The target is Segregation and condensation protein B, from the Terrabacteria group.

Target sequence: MKKAVLEGLLFVVGEEGLTFDQIEDVLEIDEEESKNLLYELKHDYEDENRGLRIDFLGNRFKLTTKYEHREYYQKLLENPETNTLSQAALETLAIIAYNEPITRVQIDAMRGVCSTQIIRKLVAKGFIKEVGRSDLPGRPILYETTSEFLDYFGLSTIKDLPDMNSFIEESEKEENEESDLYTSKYKEEVSE

Starting binder: SKELLKRIFDLVMELFDAMRKADTKRMVDAMMEIEQTVADFYEDVEEKGEEITEFDKAFLEDTMKLYEKAKRKLKKLIKLIVELLEKFLNGN

Modelled complex:
Amino acid sequence: MKKAVLEGLLFVVGEEGLTFDQIEDVLEIDEEESKNLLYELKHDYEDENRGLRIDFLGNRFKLTTKYEHREYYQKLLENPETNTLSQAALETLAIIAYNEPITRVQIDAMRGVCSTQIIRKLVAKGFIKEVGRSDLPGRPILYETTSEFLDYFGLSTIKDLPDMNSFIEESEKEENEESDLYTSKYKEEVSE
Amino acid sequence: SKELLKRIFDLVMELFDAMRKADTKRMVDAMMEIEQTVADFYEDVEEKGEEITEFDKAFLEDTMKLYEKAKRKLKKLIKLIVELLEKFLNGN
């Protein structure tokens, strides 16, 4: 009974996961019983006929998919006619590849849209992985690209990608002219 | 109120500096603080019942145009990187 309830709790909380303390409080059990229950449930998921697994990351337990099933998730609807990654997936991968390790909040800020669904799909497909949790408030998950990403793009190492500074230097010339005008207009407000 | 306007400007300049240095953490922090500080500014003005002077309106508007420019440059940067990734898919 308590093991089935724990399984449901892990499903409900999703990516945030549960701490030992939260499990103990909700199920009204002690630390030893909590550990036994979690390891028993984790063992049940090790059965090859089960599609989920329990992961422990950043002092929290969560449900996730099995990596060995990633090829099936890669077949999910992205671009069925060409069997290629969507533009949203490419943008997300580009951001992660150049800024890893990076959180979803950082990815969203750079994209200007919510990336929760595309990140979940990219994790399940094996193109990115969760590598830890940030020190930011809420301790959001950190993401990195995988060897599957490198293989897909034909890269030997992430360092095969050009330095980001080369892209940045192309646009700096225009900025200087506008900055001079702005500074002249608002001298006292922007002083120094 | 005037201090908040100066802070918005300083954060926009911090965003540009972070972009020049490819510092994603500083970029995100600045963008989030800009949004919050703009909200704080309008809340402060409403609470105090002060009218925003025409000069302060222009300063805020021009500062936010710089912020929008920074966001457009970021989008352009992402597009360039995506184009590079697409080239790797097509070989050479």

All structures and binding effects here are computational predictions rather than experimental measurements.

## Design 1

Binder F9 contacts target Y182 and V190, while binder T24 hydrogen-bonds to target N99 and binder E86 rests on target L90. How does F9W+T24Y+E86Q fare against the starting binder?

Result: It is predicted to fare worse, so the starting binder remains the working design. W9 adds target T183 and Q86 keeps L90, but Y24 only packs against N99, and binder F59 and T63 lose target Y182. The missing hydrogen bonds may matter, though no substitution can be singled out.

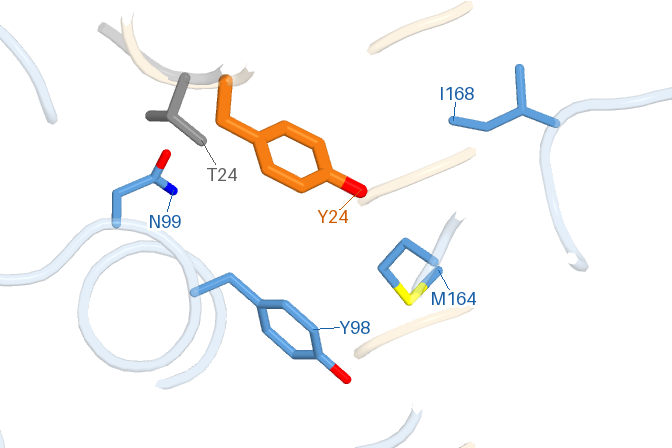
T24Y is shown near target Y98, N99, M164 and I168, with the old side chain gray, the new one orange and target residues blue. Here and below, any dashes link polar atoms that lie close in one sampled model; the description keeps to bonds found in a majority of the models.

## Design 2

L85, in the binder's third helix, packs against target A94 and F153. What is the binding outcome of L85I?

Result: Predicted binding is greatly impaired, and the substitution is dropped. No reliable bound arrangement emerges. Isoleucine is as hydrophobic as leucine but branches nearer the backbone, which suggests that this site is sensitive to shape.

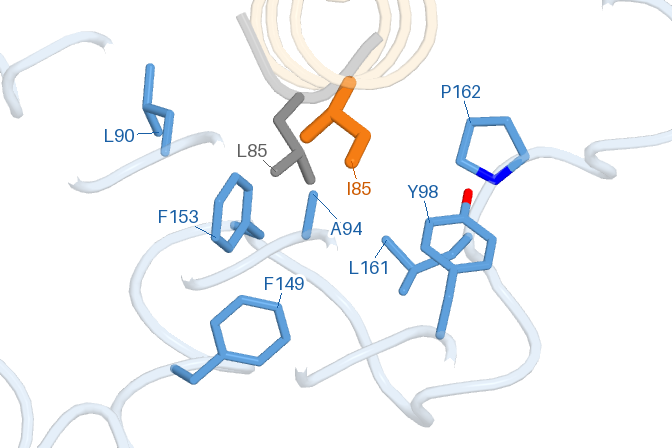
L85I is shown with target residues including L90, A94 and F153.

## Design 3

M19, in the binder's first helix, only grazes target I168. Is M19Y one to keep or cut?

Result: Keep; modelled binding improves, and this becomes the working design. Y19 packs against I168 and hydrogen-bonds to target S171. Tyrosine probably suits this spot by offering a ring to one neighbor and a hydroxyl to the other.

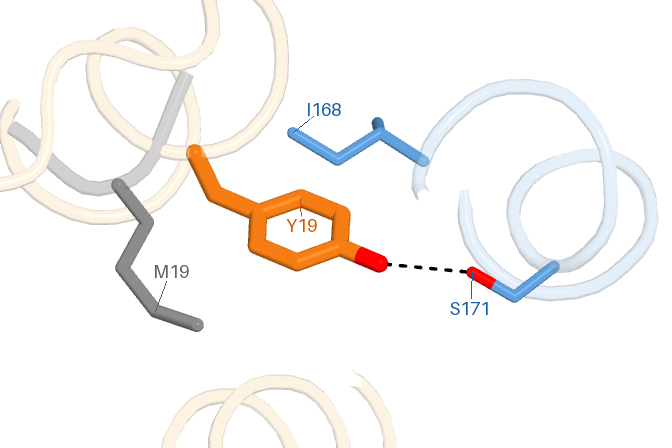
M19Y is shown beside target I168 and S171.

## Design 4

Binder K73, L80 and L85 lie against target E175, F167 and the A94/F153 pair, respectively. What does K73F+L80H+L85V do to affinity?

Result: It sharply lowers predicted affinity and is discarded. F73 and H80 both touch F167, while V85 keeps F153 but loses A94. Valine is short and branches like isoleucine, making it a plausible cause, though the other substitutions may contribute.

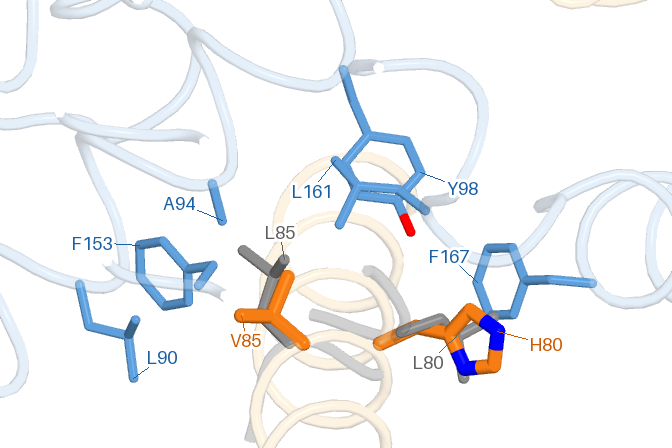
L85V and L80H are shown with target residues including A94, F153 and F167.

## Design 5

Binder F9 touches target Y182 and V190, and binder L85 touches A94 and F153. Binder E86 hydrogen-bonds to target Q87 and rests on L90. How does F9Y+L85Q+E86S compare with the working design?

Result: It fares far worse in the prediction and is set aside. The complex cannot be modelled with confidence. A polar amide at the hydrophobic site of position 85 is a likely, though unisolated, liability.

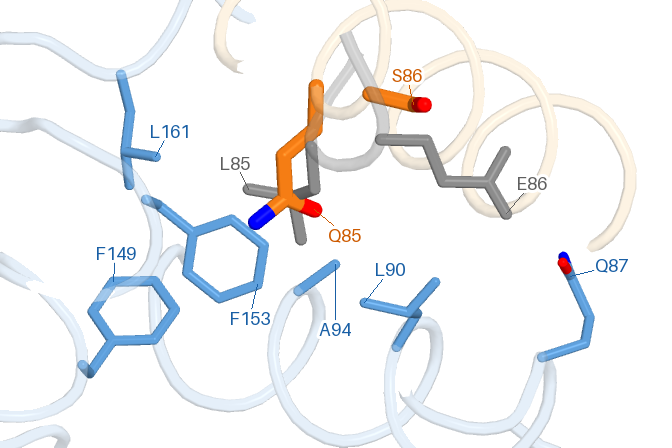
L85Q and E86S are shown with target residues including Q87, L90, A94 and F153.

## Design 6

Binder I78 contacts target E91, I95 and M110. Binder E86 meets target Q87 and L90, and binder F88 meets F153 and L155. How does binding respond to I78F+E86K+F88L?

Result: Computed binding improves, and all three enter the working design. F78 trades E91 for target A94 and M164 while retaining I95 and M110. K86 and L88 keep their predecessors' partners, and binder Y19 and K73 gain polar links to target E172. The ring may fill a hydrophobic patch more fully, and lysine may suit this acidic target, but the credit cannot be divided.

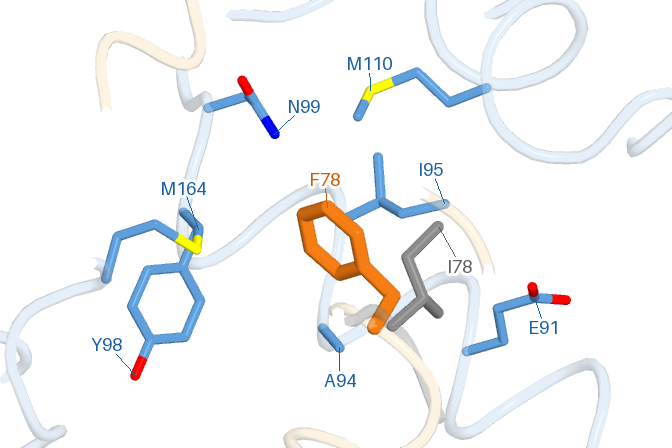
I78F is shown with target residues including A94, I95, M110 and M164.

## Design 7

Binder L74 touches target M110, binder K75 forms a salt bridge with target E91, and binder L89 contacts target Y152 and F153. What is the call on L74V+K75R+L89F?

Result: Indifferent; predicted binding is about flat, and the working design stands. V74 nearly loses M110, R75 swaps the salt bridge for a hydrogen bond to M110's backbone, and F89 adds target T84. Gains and losses may cancel.

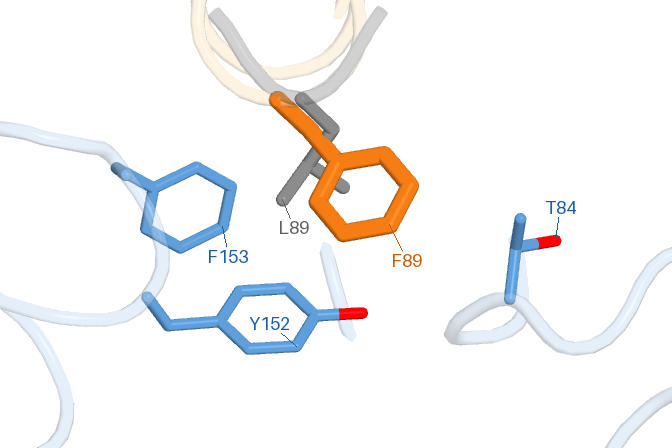
L89F is shown beside target T84, Y152 and F153.

## Design 8

In the current working design, L85 still contacts target A94 and F153. What does L85I do to affinity in this setting?

Result: It lowers expected affinity greatly and is again dropped. I85 retains only F153, and binder I81 also loses A94. Binder K75 and L80 lose target E91 and E170, respectively. A poor fit at 85 seems to disturb packing along the helix.

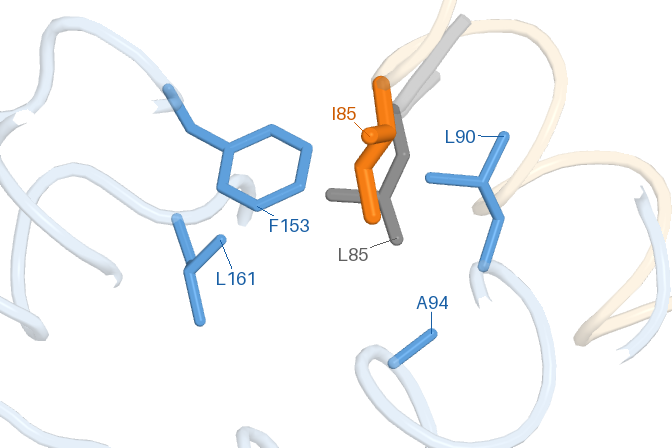
L85I is shown with target L90, A94, F153 and L161.

## Design 9

Binder L80 lies against target E170 and S171. How does L80K fare against the working design?

Result: It is predicted to fare about equally and is not adopted. K80 packs against target F167 and S171 and forms salt bridges with E170 and E174. Binder L74 and I81 lose target M110 and M164, respectively. Those losses, or the cost of shedding water from charged groups, may offset the new bridges.

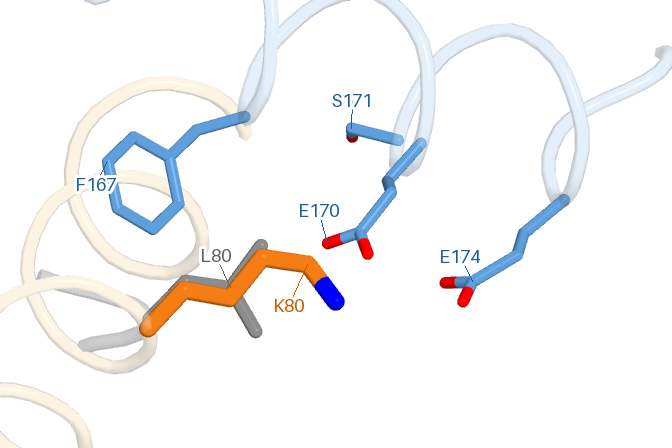
L80K is shown with target F167, E170, S171 and E174.

## Design 10

Binder L66 has no consistent target partner, and binder K75 pairs with target E91. Binder I81 sits among target A94, Y98, M164 and F167. What is the binding outcome of L66P+K75F+I81Y?

Result: Modelled binding is severely impaired, so none is retained. P66 makes no lasting contact, F75 exchanges the salt bridge for packing on target M110, and Y81 loses A94 and F167. Tyrosine may be too bulky here, and proline may distort the helix.

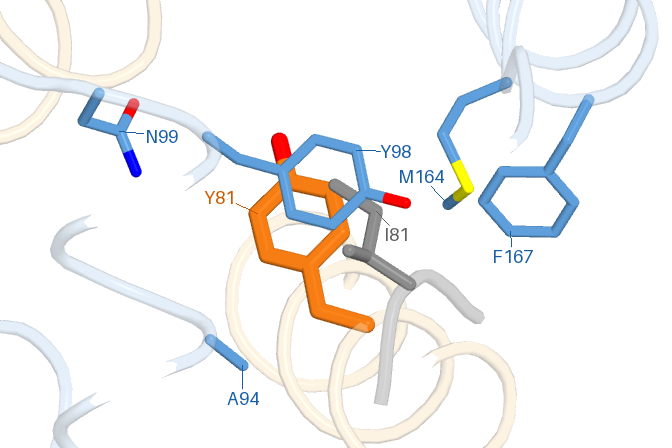
I81Y is shown with target A94, Y98, N99, M164 and F167.

## Design 11

V38, in the binder's second helix, makes no lasting target contact. Should V38I be kept or cut?

Result: Indifferent; computed binding hardly moves, and valine stays. I38 is also uninvolved with the target, which probably explains the tolerance. Binder L74 and K75 lose target M110 and E91 without evident cost.

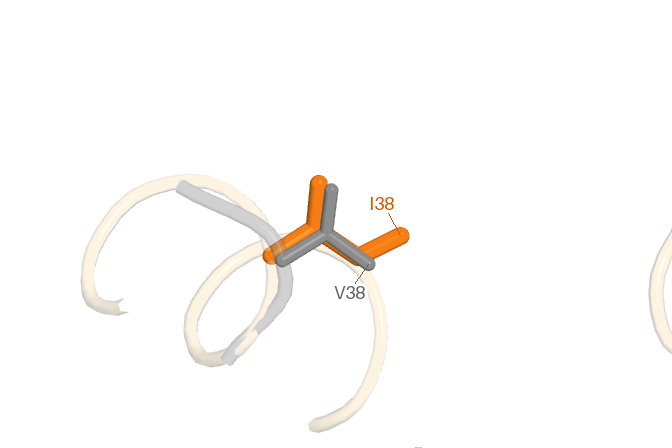
V38I is shown, with no target residue close enough to draw.

## Design 12

Binder M31 touches target M110, and binder L77 contacts target M164, F167 and I168. Binder L85 meets target A94 and F153. What does M31A+L77Q+L85M do to affinity?

Result: It lowers predicted affinity and is not carried forward. A31 touches target A109 instead, and Q77 keeps only M164. M85 preserves both partners, so the cost may lie in thinner hydrophobic packing at 31 and 77, although methionine is not cleared.

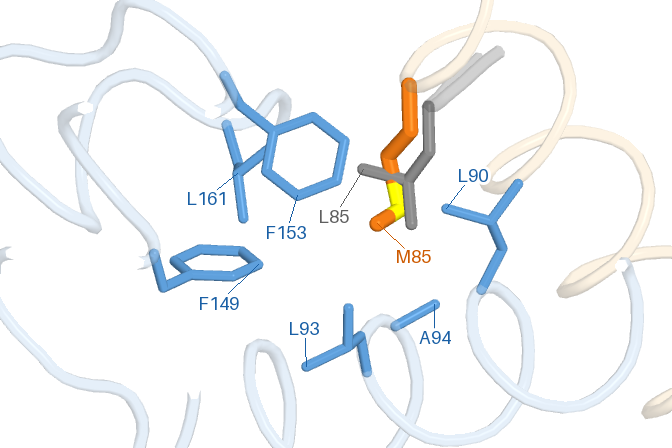
L85M is shown with target residues including L90, A94 and F153.

## Design 13

Binder F9 now touches target K187, and A22, in a binder loop, contacts target M164 and N165. Binder F55 has no regular partner. How does F9R+A22G+F55D compare with the working design?

Result: It fares about equally in the model, leaving the working design unchanged. R9 and D55 make no stable target contact, and G22 only brushes M164, N165 and I168. These positions appear to contribute little at this stage.

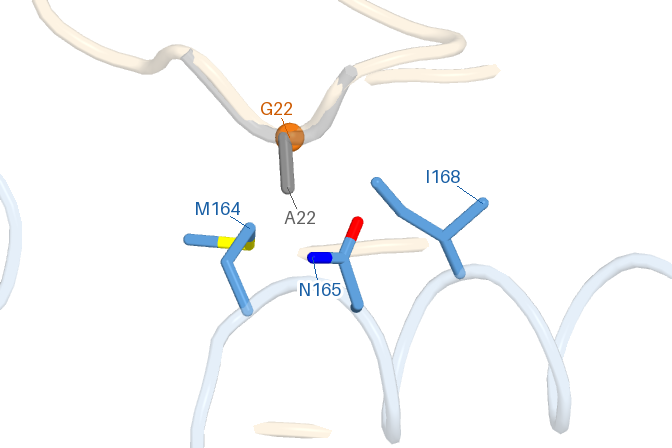
A22G is shown beside target M164, N165 and I168.

## Design 14

Binder F9 contacts target K187, binder L85 contacts A94 and F153, and binder L88 contacts F153 and L155. How does binding respond to F9Q+L85E+L88Y?

Result: Predicted binding is greatly impaired, and the set is discarded. No dependable complex is obtained. Burying a charge at 85 is a likely cause, though Y88 could also contribute.

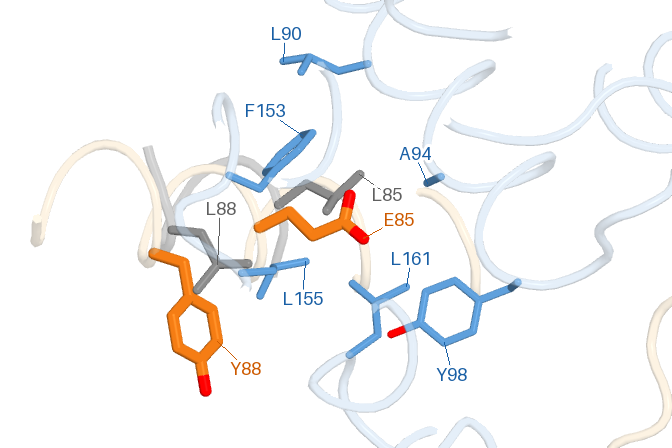
L85E and L88Y are shown with target residues including A94, F153 and L155.

## Design 15

Binder K76 forms salt bridges with target E174 and E175 and hydrogen-bonds to the backbone of S171. Binder L84 contacts target P162 and F167, and binder K86 meets target Q87 and L90. What is the call on K76L+L84F+K86S?

Result: Indifferent; expected binding is roughly flat, so the working design stays. L76 packs against S171, F84 keeps both partners, and S86 scarcely reaches either of its own. The lysines' polar links seem dispensable, unless the larger F84 compensates.

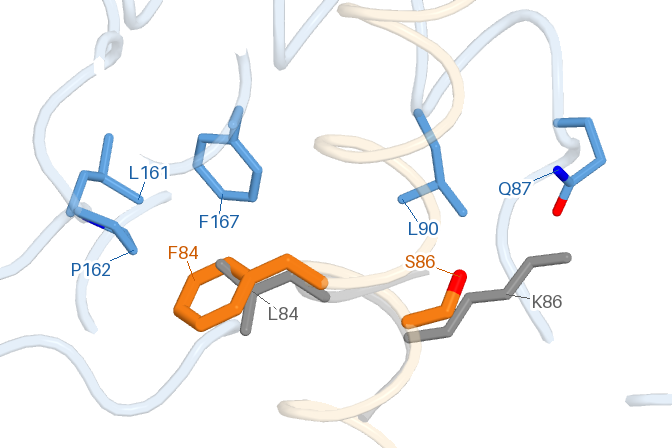
L84F and K86S are shown with target residues including Q87, L90, P162 and F167.

## Design 16

Binder E35, in the second helix, and L60 and E61, in the third, have no consistent target contacts. What does E35Q+L60F+E61K do to affinity?

Result: It raises predicted affinity, and all three join the working design. Q35 packs against target A109 and hydrogen-bonds to its backbone, and binder M31 and M32 also reach A109. Glutamine can donate a hydrogen bond where glutamate cannot, which may help. F60 and K61 stay clear of the target, but indirect effects, including reduced negative charge, remain possible.

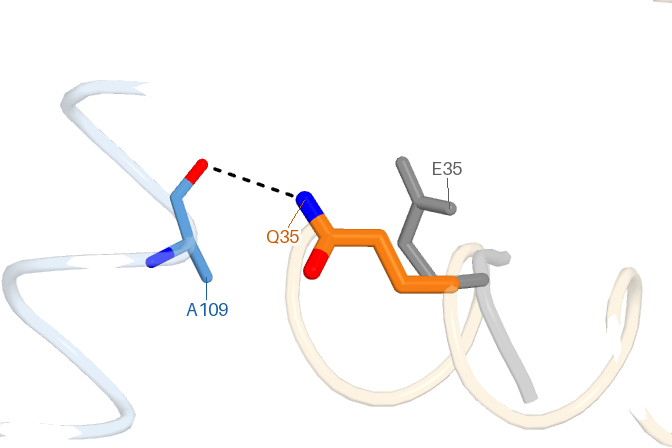
E35Q is shown beside target A109.

## Design 17

Binder K69 touches target S179, and binder I81 contacts target A94, Y98, M164 and F167. Binder L88 rests on target F153 and L155. How does K69R+I81Q+L88P fare against the working design?

Result: It is predicted to fare far worse and is dropped. R69 touches target E175 and forms a salt bridge with E178, but Q81 loses A94 and F167, and P88 almost loses both partners. A polar group at 81 and a helix-disrupting proline probably outweigh the new bridge.

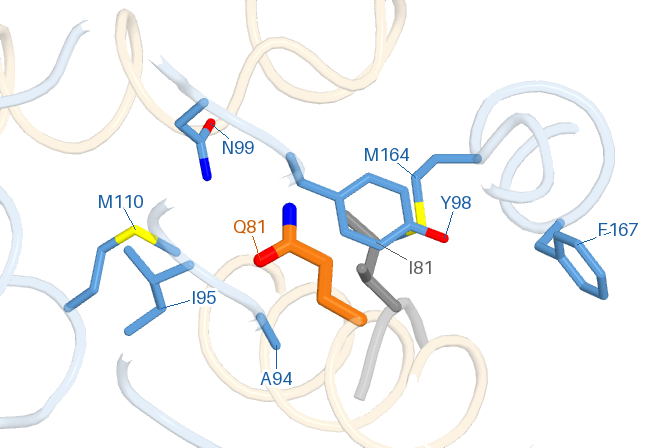
I81Q is shown with target residues including A94, Y98, M164 and F167.

## What the target wants

The best overall is design 16, which carries M19Y+E35Q+L60F+E61K+I78F+E86K+F88L. It is predicted to bind far better than the starting binder, with a confidently modelled interface.

Final binder: SKELLKRIFDLVMELFDAYRKADTKRMVDAMMEIQQTVADFYEDVEEKGEEITEFDKAFFKDTMKLYEKAKRKLKKLFKLIVELLKKLLNGN

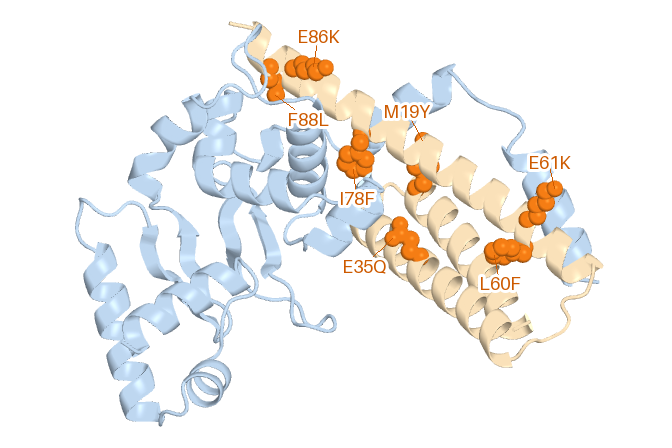
The whole final complex is shown with the target pale blue, the binder pale orange and side chains that differ from the start as orange spheres.

The predictions favor a hydrophobic face toward the end of the binder's third helix. Its clearest requirement is leucine at 85, against target L90, A94 and F153. Every design replacing it does worse, including the isolated change to isoleucine. Evidence from combined substitutions also supports L77 against target M164, F167 and I168, F78 against A94, I95 and M110, and I81 against A94, Y98, M164 and F167. Binder positions 84, 88 and 89 appear to accept either leucine or phenylalanine.

Around this core, the predictions favor side chains that both pack and hydrogen-bond. Binder Y19, beside target I168 and E172 in the final model, is the only improvement shown in isolation. Binder Q35, at target A109, belongs to an improving group.

The predictions argue against shortened, beta-branched or polar residues at 85 and, less directly, against polar residues at 77 or 81, tyrosine at 81 and proline in the third helix. Extra salt bridges at the rim bring no evident gain on their own.